# Side-chain changes in a nanobody against a sugar ABC transporter permease

A loop tryptophan, surrounded in the model by binder side chains, was the most distinctive residue of this site on a sugar ABC transporter permease from Bacillota. All structures and outcomes below were computed, and none was tested experimentally.

Target sequence, possibly a single domain: MEACTKGTVISTNRLWWLKINKKPIRTHLLDGADFPTVITVQYSVSGVNYKKRKFIGVGTSCPKEGEELSVFYLMDNPKKARIKL

Starting nanobody (VHH), 124 residues: EVQLLESGGGEVQPGGSLRLSCAASGFTFDDELMSWYRQAPGKQREWVSYIFDEEYTNYAESVKGRFTISRDNAKNTLYLQMSSLRAEDTAVYYCAKYDFKRNAWRPDEAVDVWGQGTLVTVKP

Predicted starting complex, target first:
Amino acid sequence: MEACTKGTVISTNRLWWLKINKKPIRTHLLDGADFPTVITVQYSVSGVNYKKRKFIGVGTSCPKEGEELSVFYLMDNPKKARIKL
Amino acid sequence: EVQLLESGGGEVQPGGSLRLSCAASGFTFDDELMSWYRQAPGKQREWVSYIFDEEYTNYAESVKGRFTISRDNAKNTLYLQMSSLRAEDTAVYYCAKYDFKRNAWRPDEAVDVWGQGTLVTVKP
Repeated sequence: MEACTKGTVISTNRLWWLKINKKPIRTHLLDGADFPTVITVQYSVSGVNYKKRKFIGVGTSCPKEGEELSVFYLMDNPKKARIKL
Repeated sequence: EVQLLESGGGEVQPGGSLRLSCAASGFTFDDELMSWYRQAPGKQREWVSYIFDEEYTNYAESVKGRFTISRDNAKNTLYLQMSSLRAEDTAVYYCAKYDFKRNAWRPDEAVDVWGQGTLVTVKP
């Protein structure tokens, strides 16, 4: 059974070394280069802090550090969670 | 302590298949970008594949269509299914965990922890 809590984005990391687009459209020196971002979200359940990461691909709006998001976690294992953007 | 332990290497005929495993401990496995690398004798270590989750995988061009990366988060285990093996696939295969905070230009420079490696030999 899932429950919901608020989580806070505590870091965002653009992975400049991890290219995911192989067919660029050439309009600039770096055009067509796509790099994913990993966000880390911290949330609390019953006074215990947890972290969950989410991979943000190209074309998805990336939340900013400090932004609050909904986190859905398993009540019997809060480490198992999903982040709703 | 973060640890990665590869297994499943061995000798195989050309065209054969092997499945490599990497047992992970000391960190929250589900949340990490994981990779396989390989190092052939006399060569530099090269990237083979990465996985974050089932939607985000990628492969080096030389193995695309022949290798499949996967993970079982319940078992904290990373896998590499290798098929249609060739002599040039002979290498020590390494499991790798990244540090997302690093400013790196190359993927291997962003690796936090390497495994000890498992040898794959494709016989003539």

With each chain numbered sequentially, that tryptophan was target W17, against which binder L33, Y98, A104, P107 and A110 rested. Binder D30, D31 and E32 formed salt bridges with target K80, K52 and R53, respectively. Each round altered the incumbent, the best design so far.

## Round 1: K101H

Binder K101 in CDR3 only grazed target N13. Variant K101H had a predicted affinity similar to the incumbent's and was not kept. Histidine brushed target N13 and R53, probably too lightly to matter.

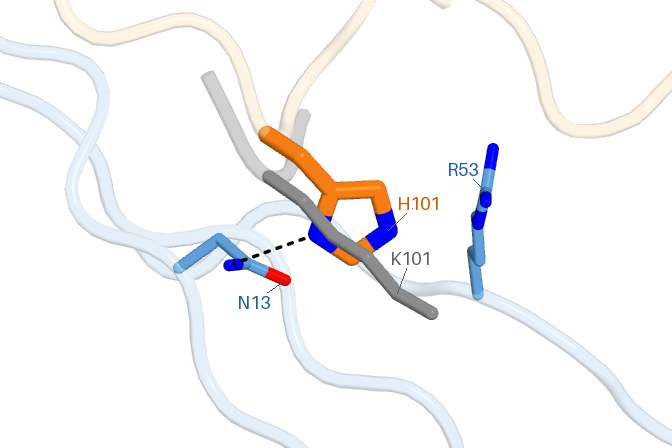
K101H beside target N13 and R53, with the old side chain gray, the new one orange and target residues blue. The close-ups each come from a single predicted structure, whose polar contacts are dashed; the text follows the consensus of the predictions, so the two can differ.

## Round 2: F100Y

Binder F100 in CDR3 lay against target N13, L15, V38 and R53. With F100Y, predicted affinity held, and the incumbent stayed. Tyrosine kept the same partners, so its hydroxyl apparently added little. Elsewhere, binder D31 lost its salt bridge to target K52.

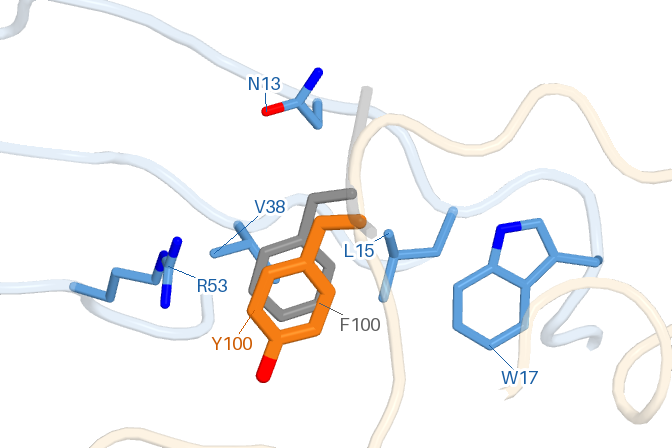
F100Y with target N13, L15, W17, V38 and R53.

## Round 3: Y98D

Binder Y98 in CDR3 rested on target W17. The binder bearing Y98D was predicted to engage the target less tightly than the incumbent and was dropped. It could not be placed reliably, but a short, charged aspartate is plausibly a poor substitute for a ring beside tryptophan.

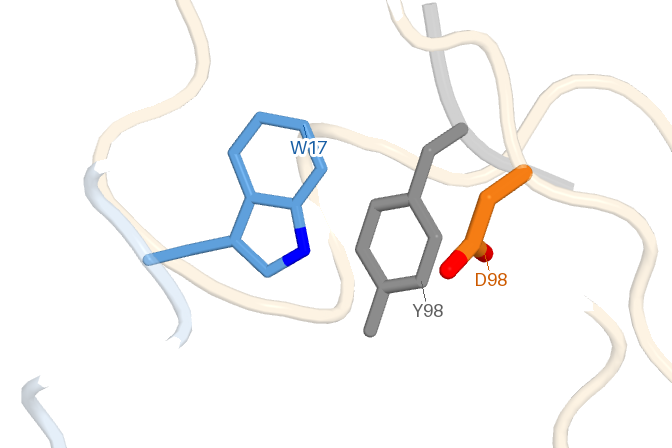
Y98D with target W17.

## Round 4: Y98L/A110S

Binder Y98 and A110, both in CDR3, touched target W17. Modelled binding deteriorated after Y98L/A110S, and the pair was discarded. The binding geometry was uncertain. Losing the ring or adding a polar serine could each have disturbed the packing around the tryptophan.

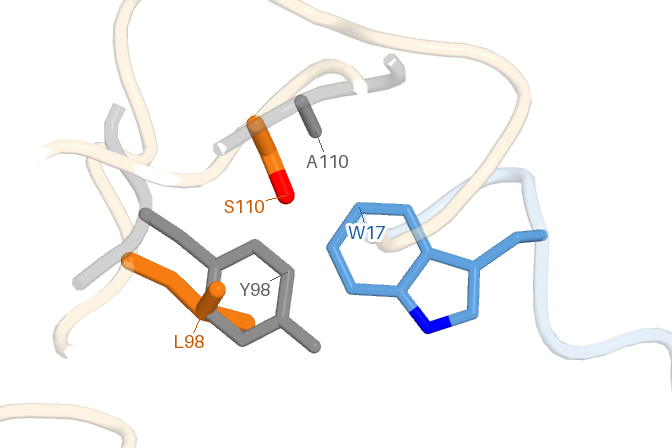
Y98L/A110S with target W17.

## Round 5: N58L/F100W

Binder N58 in CDR2 had no stable target contact, while F100 met target N13, L15, V38 and R53. According to the prediction, N58L/F100W made the binder no better or worse at holding the target, and neither change was kept. Leucine reached target I20, and tryptophan retained the old contacts while adding a backbone hydrogen bond to target W17. Binder D53 also paired with target K54, though binder Y56 left target F55. The added contacts brought no evident benefit.

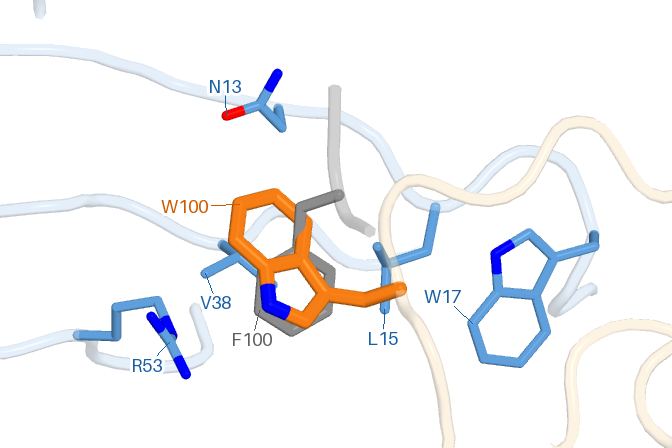
F100W with target N13, L15, W17, V38 and R53.

## Round 6: D30G/F52Y

Binder D30 in CDR1 paired with target K80, and binder F52 in CDR2 lay along target R53, K54 and F55. Variant D30G/F52Y had lower predicted affinity than the incumbent and was set aside. No dependable pose emerged. Glycine cannot form the salt bridge and may loosen the loop, but this round did not separate the changes.

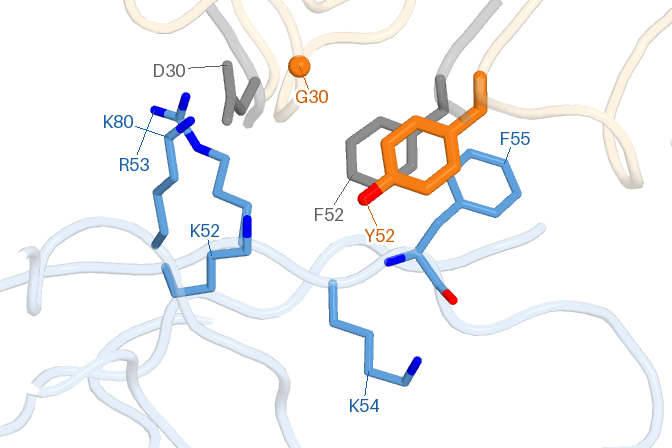
D30G/F52Y with target K52, R53, K54, F55 and K80.

## Round 7: Y56F/A110Y

Binder Y56 in CDR2 touched target F55 and G57, and binder A110 touched target W17. As a result of Y56F/A110Y, predicted affinity decreased, and the incumbent stayed. The new contacts could not be assigned with confidence. Crowding of the tryptophan by a bulky tyrosine was one possible cause.

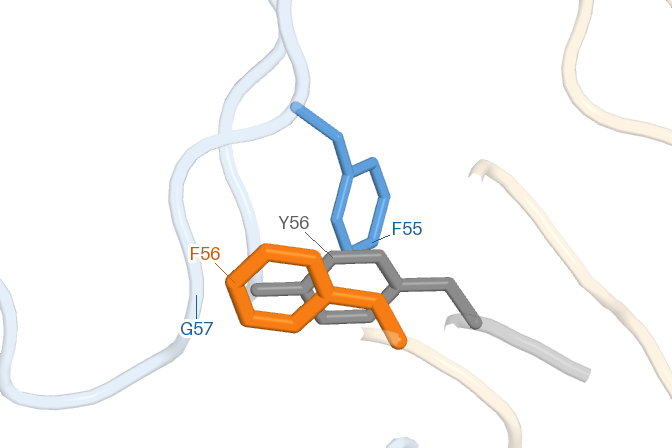
Y56F with target F55 and G57.

## Round 8: N58W

Binder N58, which lacked a consistent target partner, was changed alone. The binder bearing N58W was predicted to engage the target about as tightly as the incumbent and was not retained. The indole reached target I20 and F55. As with leucine, extra nonpolar contact here seemed to offer little.

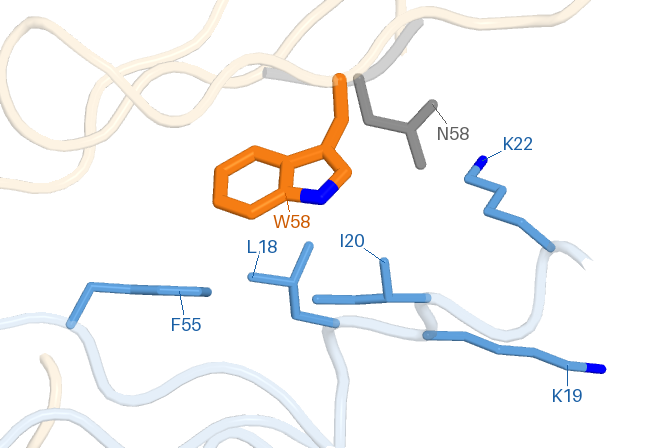
N58W with target L18, K19, I20, K22 and F55.

## Round 9: F52Y/W105S

Binder F52 lay along target R53 to F55, whereas binder W105 in CDR3 skimmed target W17. Computed binding remained comparable after F52Y/W105S, leaving the incumbent in place. Tyrosine contacted target F55 and hydrogen-bonded to the R53 backbone, and serine remained peripheral. This tolerance suggested that D30G was the likelier liability in round 6.

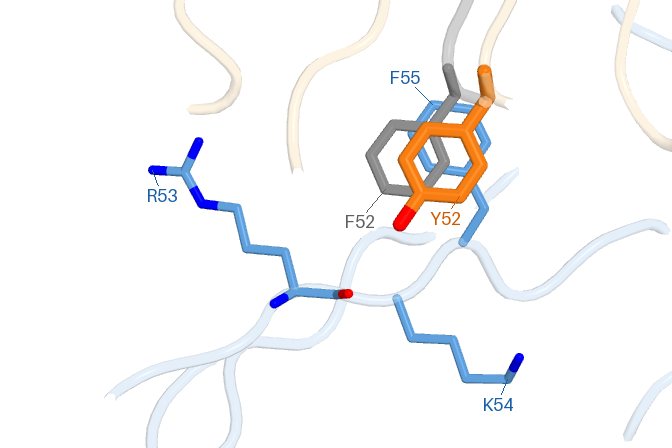
F52Y with target R53, K54 and F55.

## Round 10: D31N

Binder D31 in CDR1 sat against target K52 and R53, forming a salt bridge to the former and a hydrogen bond to the latter's backbone. According to the prediction, D31N made the binder better at holding the target, and it became the incumbent.

Asparagine gave up the salt bridge but hydrogen-bonded to the backbone of both target K51 and R53. Its amide can donate hydrogen bonds, unlike a carboxylate, which probably suited this strand. Binder Y50 and N58 also gained bonds to the target K19 backbone.

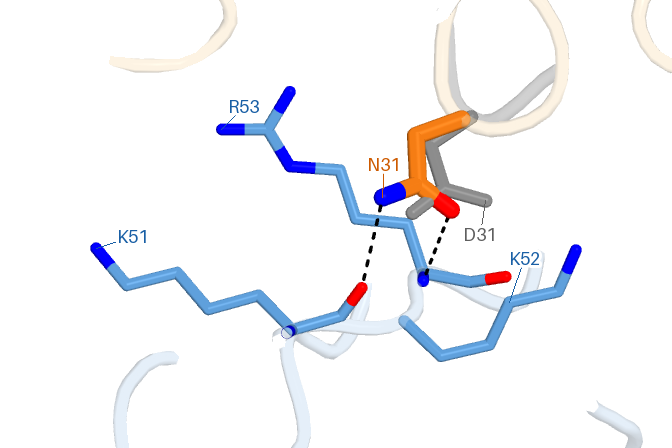
D31N with target K51, K52 and R53.

## Round 11: N31D/L33V

Binder N31 bonded to the target K51 and R53 backbone, and binder L33 in CDR1 touched target W17, L18 and F55. Variant N31D/L33V had lower predicted affinity than the incumbent and was dropped. Aspartate traded those hydrogen bonds for the target K52 salt bridge, and the shorter valine lost target W17. Reversing D31N could explain the decline, leaving valine's share unknown.

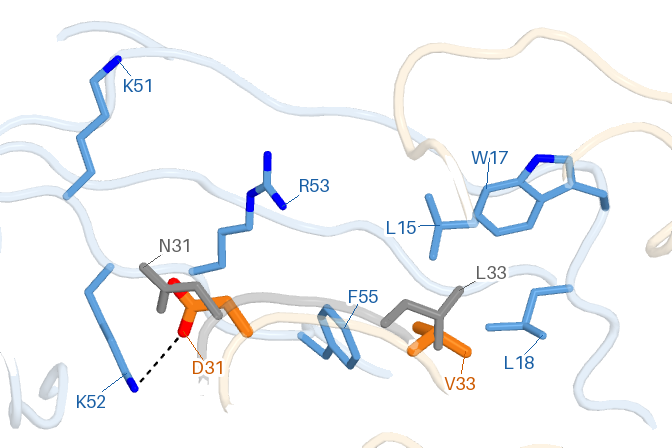
N31D/L33V with target W17, L18, K51, K52, R53 and F55.

## Round 12: Y56N/F100I

In the incumbent, binder Y56 touched target I20, F55 and G57 and bonded to the G57 backbone. Binder F100 met target L15, W17, V38, R53 and F55. As a result of Y56N/F100I, predicted affinity increased greatly, and both changes were carried forward.

Asparagine kept only target F55, while isoleucine lay against target N13, L15, V38 and R53. Binder L33 lost target L18 and F55. A branched aliphatic side chain may fit at position 100 better than a ring, but the contacts did not explain so large a gain, and neither change was tested alone.

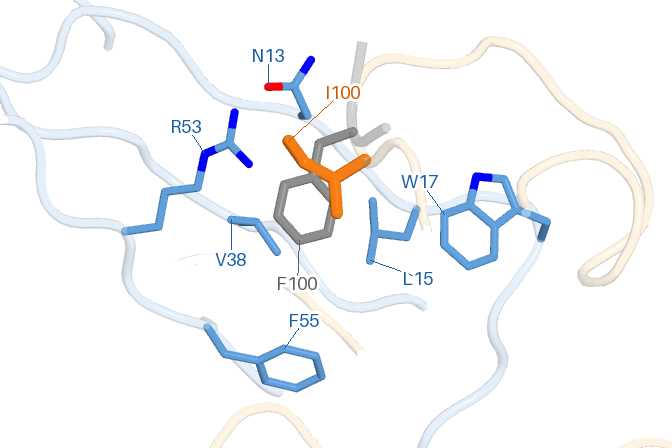
F100I with target N13, L15, W17, V38, R53 and F55.

## Round 13: T57K/P107M

Binder T57 in CDR2 had no lasting target contact, and binder P107 in CDR3 rested on target W17. The binder bearing T57K/P107M was predicted to engage the target more tightly than the incumbent, which it replaced. Methionine spanned target W17 and L18, while lysine found no steady partner. Wider nonpolar coverage was a plausible cause, although an indirect contribution from lysine remained possible.

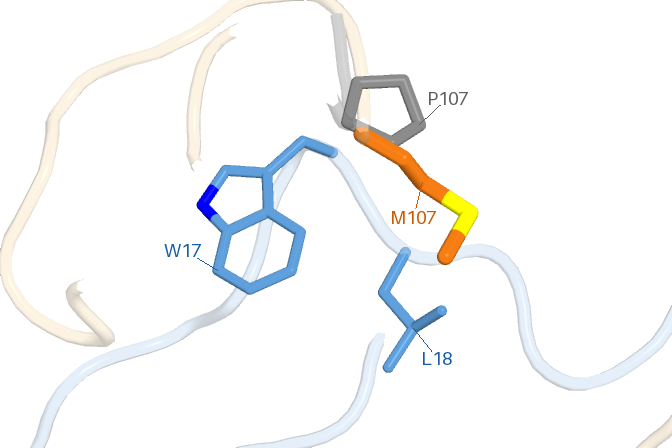
P107M with target W17 and L18.

## Round 14: Y50F/F52L

In CDR2, binder Y50 touched target L18, and binder F52 covered target R53 to F55. Modelled binding deteriorated sharply after Y50F/F52L, and both were rejected. Phenylalanine kept target L18 and added F55, but leucine lost target K54. Binder D30 switched from target K80 to K79. Removing the hydroxyl at position 50 or the ring at 52 may have shifted how the binder sat.

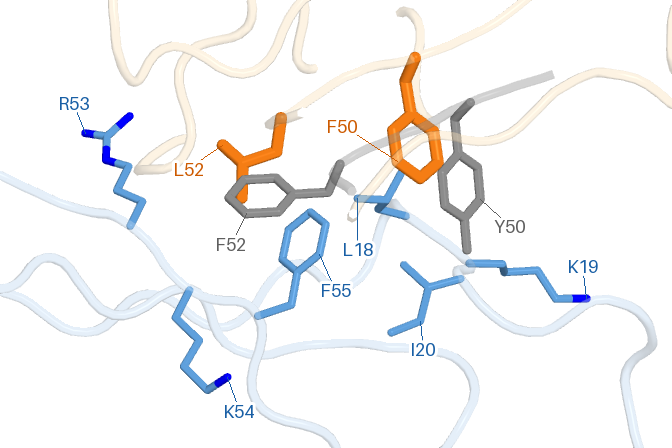
Y50F/F52L with target L18, K19, I20, R53, K54 and F55.

## Round 15: L33F/N56R

Binder L33 contacted target W17, and binder N56 contacted target F55. According to the prediction, L33F/N56R made the binder much worse at holding the target, so the incumbent stayed. Phenylalanine reached target L15, W17, L18, V38 and F55, arginine kept F55, and binder A104 lost target W17. The larger ring may have wedged the interface apart, or arginine may have been unwelcome near a basic surface.

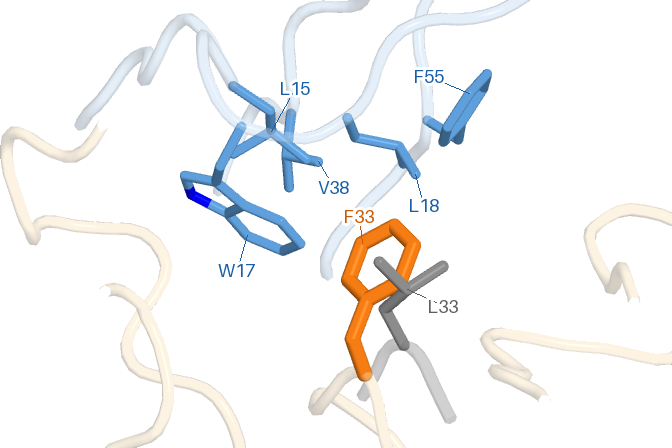
L33F with target L15, W17, L18, V38 and F55.

## Round 16: N31E

Binder N31 still bonded to the target K51 and R53 backbone. Variant N31E had lower predicted affinity than the incumbent and was discarded. Glutamate retained packing and a backbone hydrogen bond with target R53 but lost K51 and K52, and binder D30 lost its salt bridge to target K80. Like aspartate, it lacked the amide donor that this strand appeared to favor.

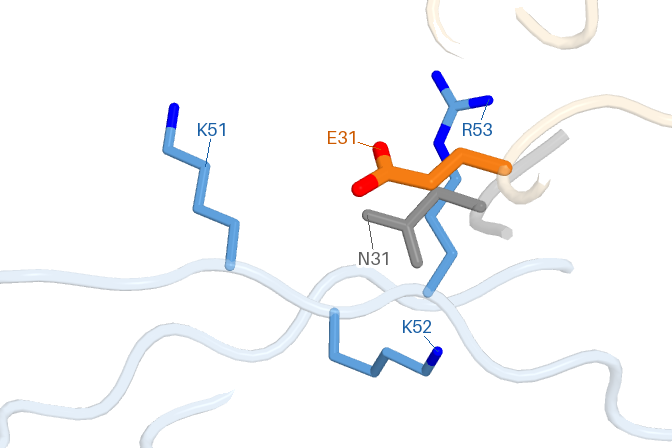
N31E with target K51, K52 and R53.

## Round 17: Y98V/I100F

Binder Y98 rested on target W17, and binder I100 met target N13, L15, V38 and R53. As a result of Y98V/I100F, predicted affinity decreased steeply, and neither change was kept. Both positions retained their partners, but binder L33 and A104 lost target W17, and binder M107 lost target L18. Packing around the loop apparently loosened. The result agreed with earlier rounds at both positions without isolating either.

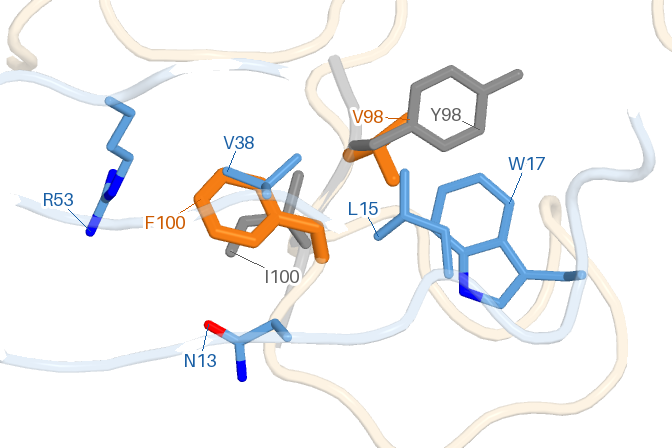
Y98V/I100F with target N13, L15, W17, V38 and R53.

## The design carrying D31N/Y56N/T57K/F100I/P107M

The incumbent from round 13 was the best overall. Its predicted binding was far better than the starting design's, and its interface was modelled with confidence.

Final sequence: EVQLLESGGGEVQPGGSLRLSCAASGFTFDNELMSWYRQAPGKQREWVSYIFDEENKNYAESVKGRFTISRDNAKNTLYLQMSSLRAEDTAVYYCAKYDIKRNAWRMDEAVDVWGQGTLVTVKP

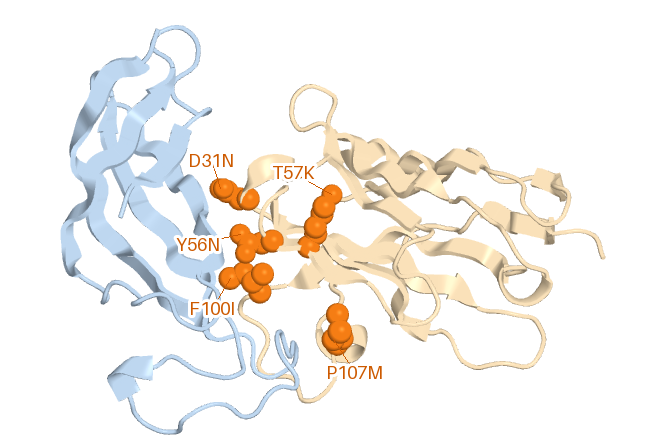
The whole final complex, with the target pale blue, the binder pale orange and side chains differing from the start as orange spheres.

The predictions favored a closely fitted nonpolar surround for target W17 and L18, supplied by binder L33, Y50, Y98, A104, M107 and A110. Every variant that replaced Y98, L33 or A110 fared worse, although only Y98D was tested alone. Isoleucine at binder position 100, facing target L15 and V38, was favored together with asparagine at 56.

Along the basic target strand, the predictions favored a neutral amide at binder position 31 and an aromatic ring at 52, with binder D30 and the unvaried E32 supplying salt bridges. They argued against acids at 31 or 98, against the paired changes Y50F/F52L and L33F/N56R, and against adding bulk merely to touch more of the target.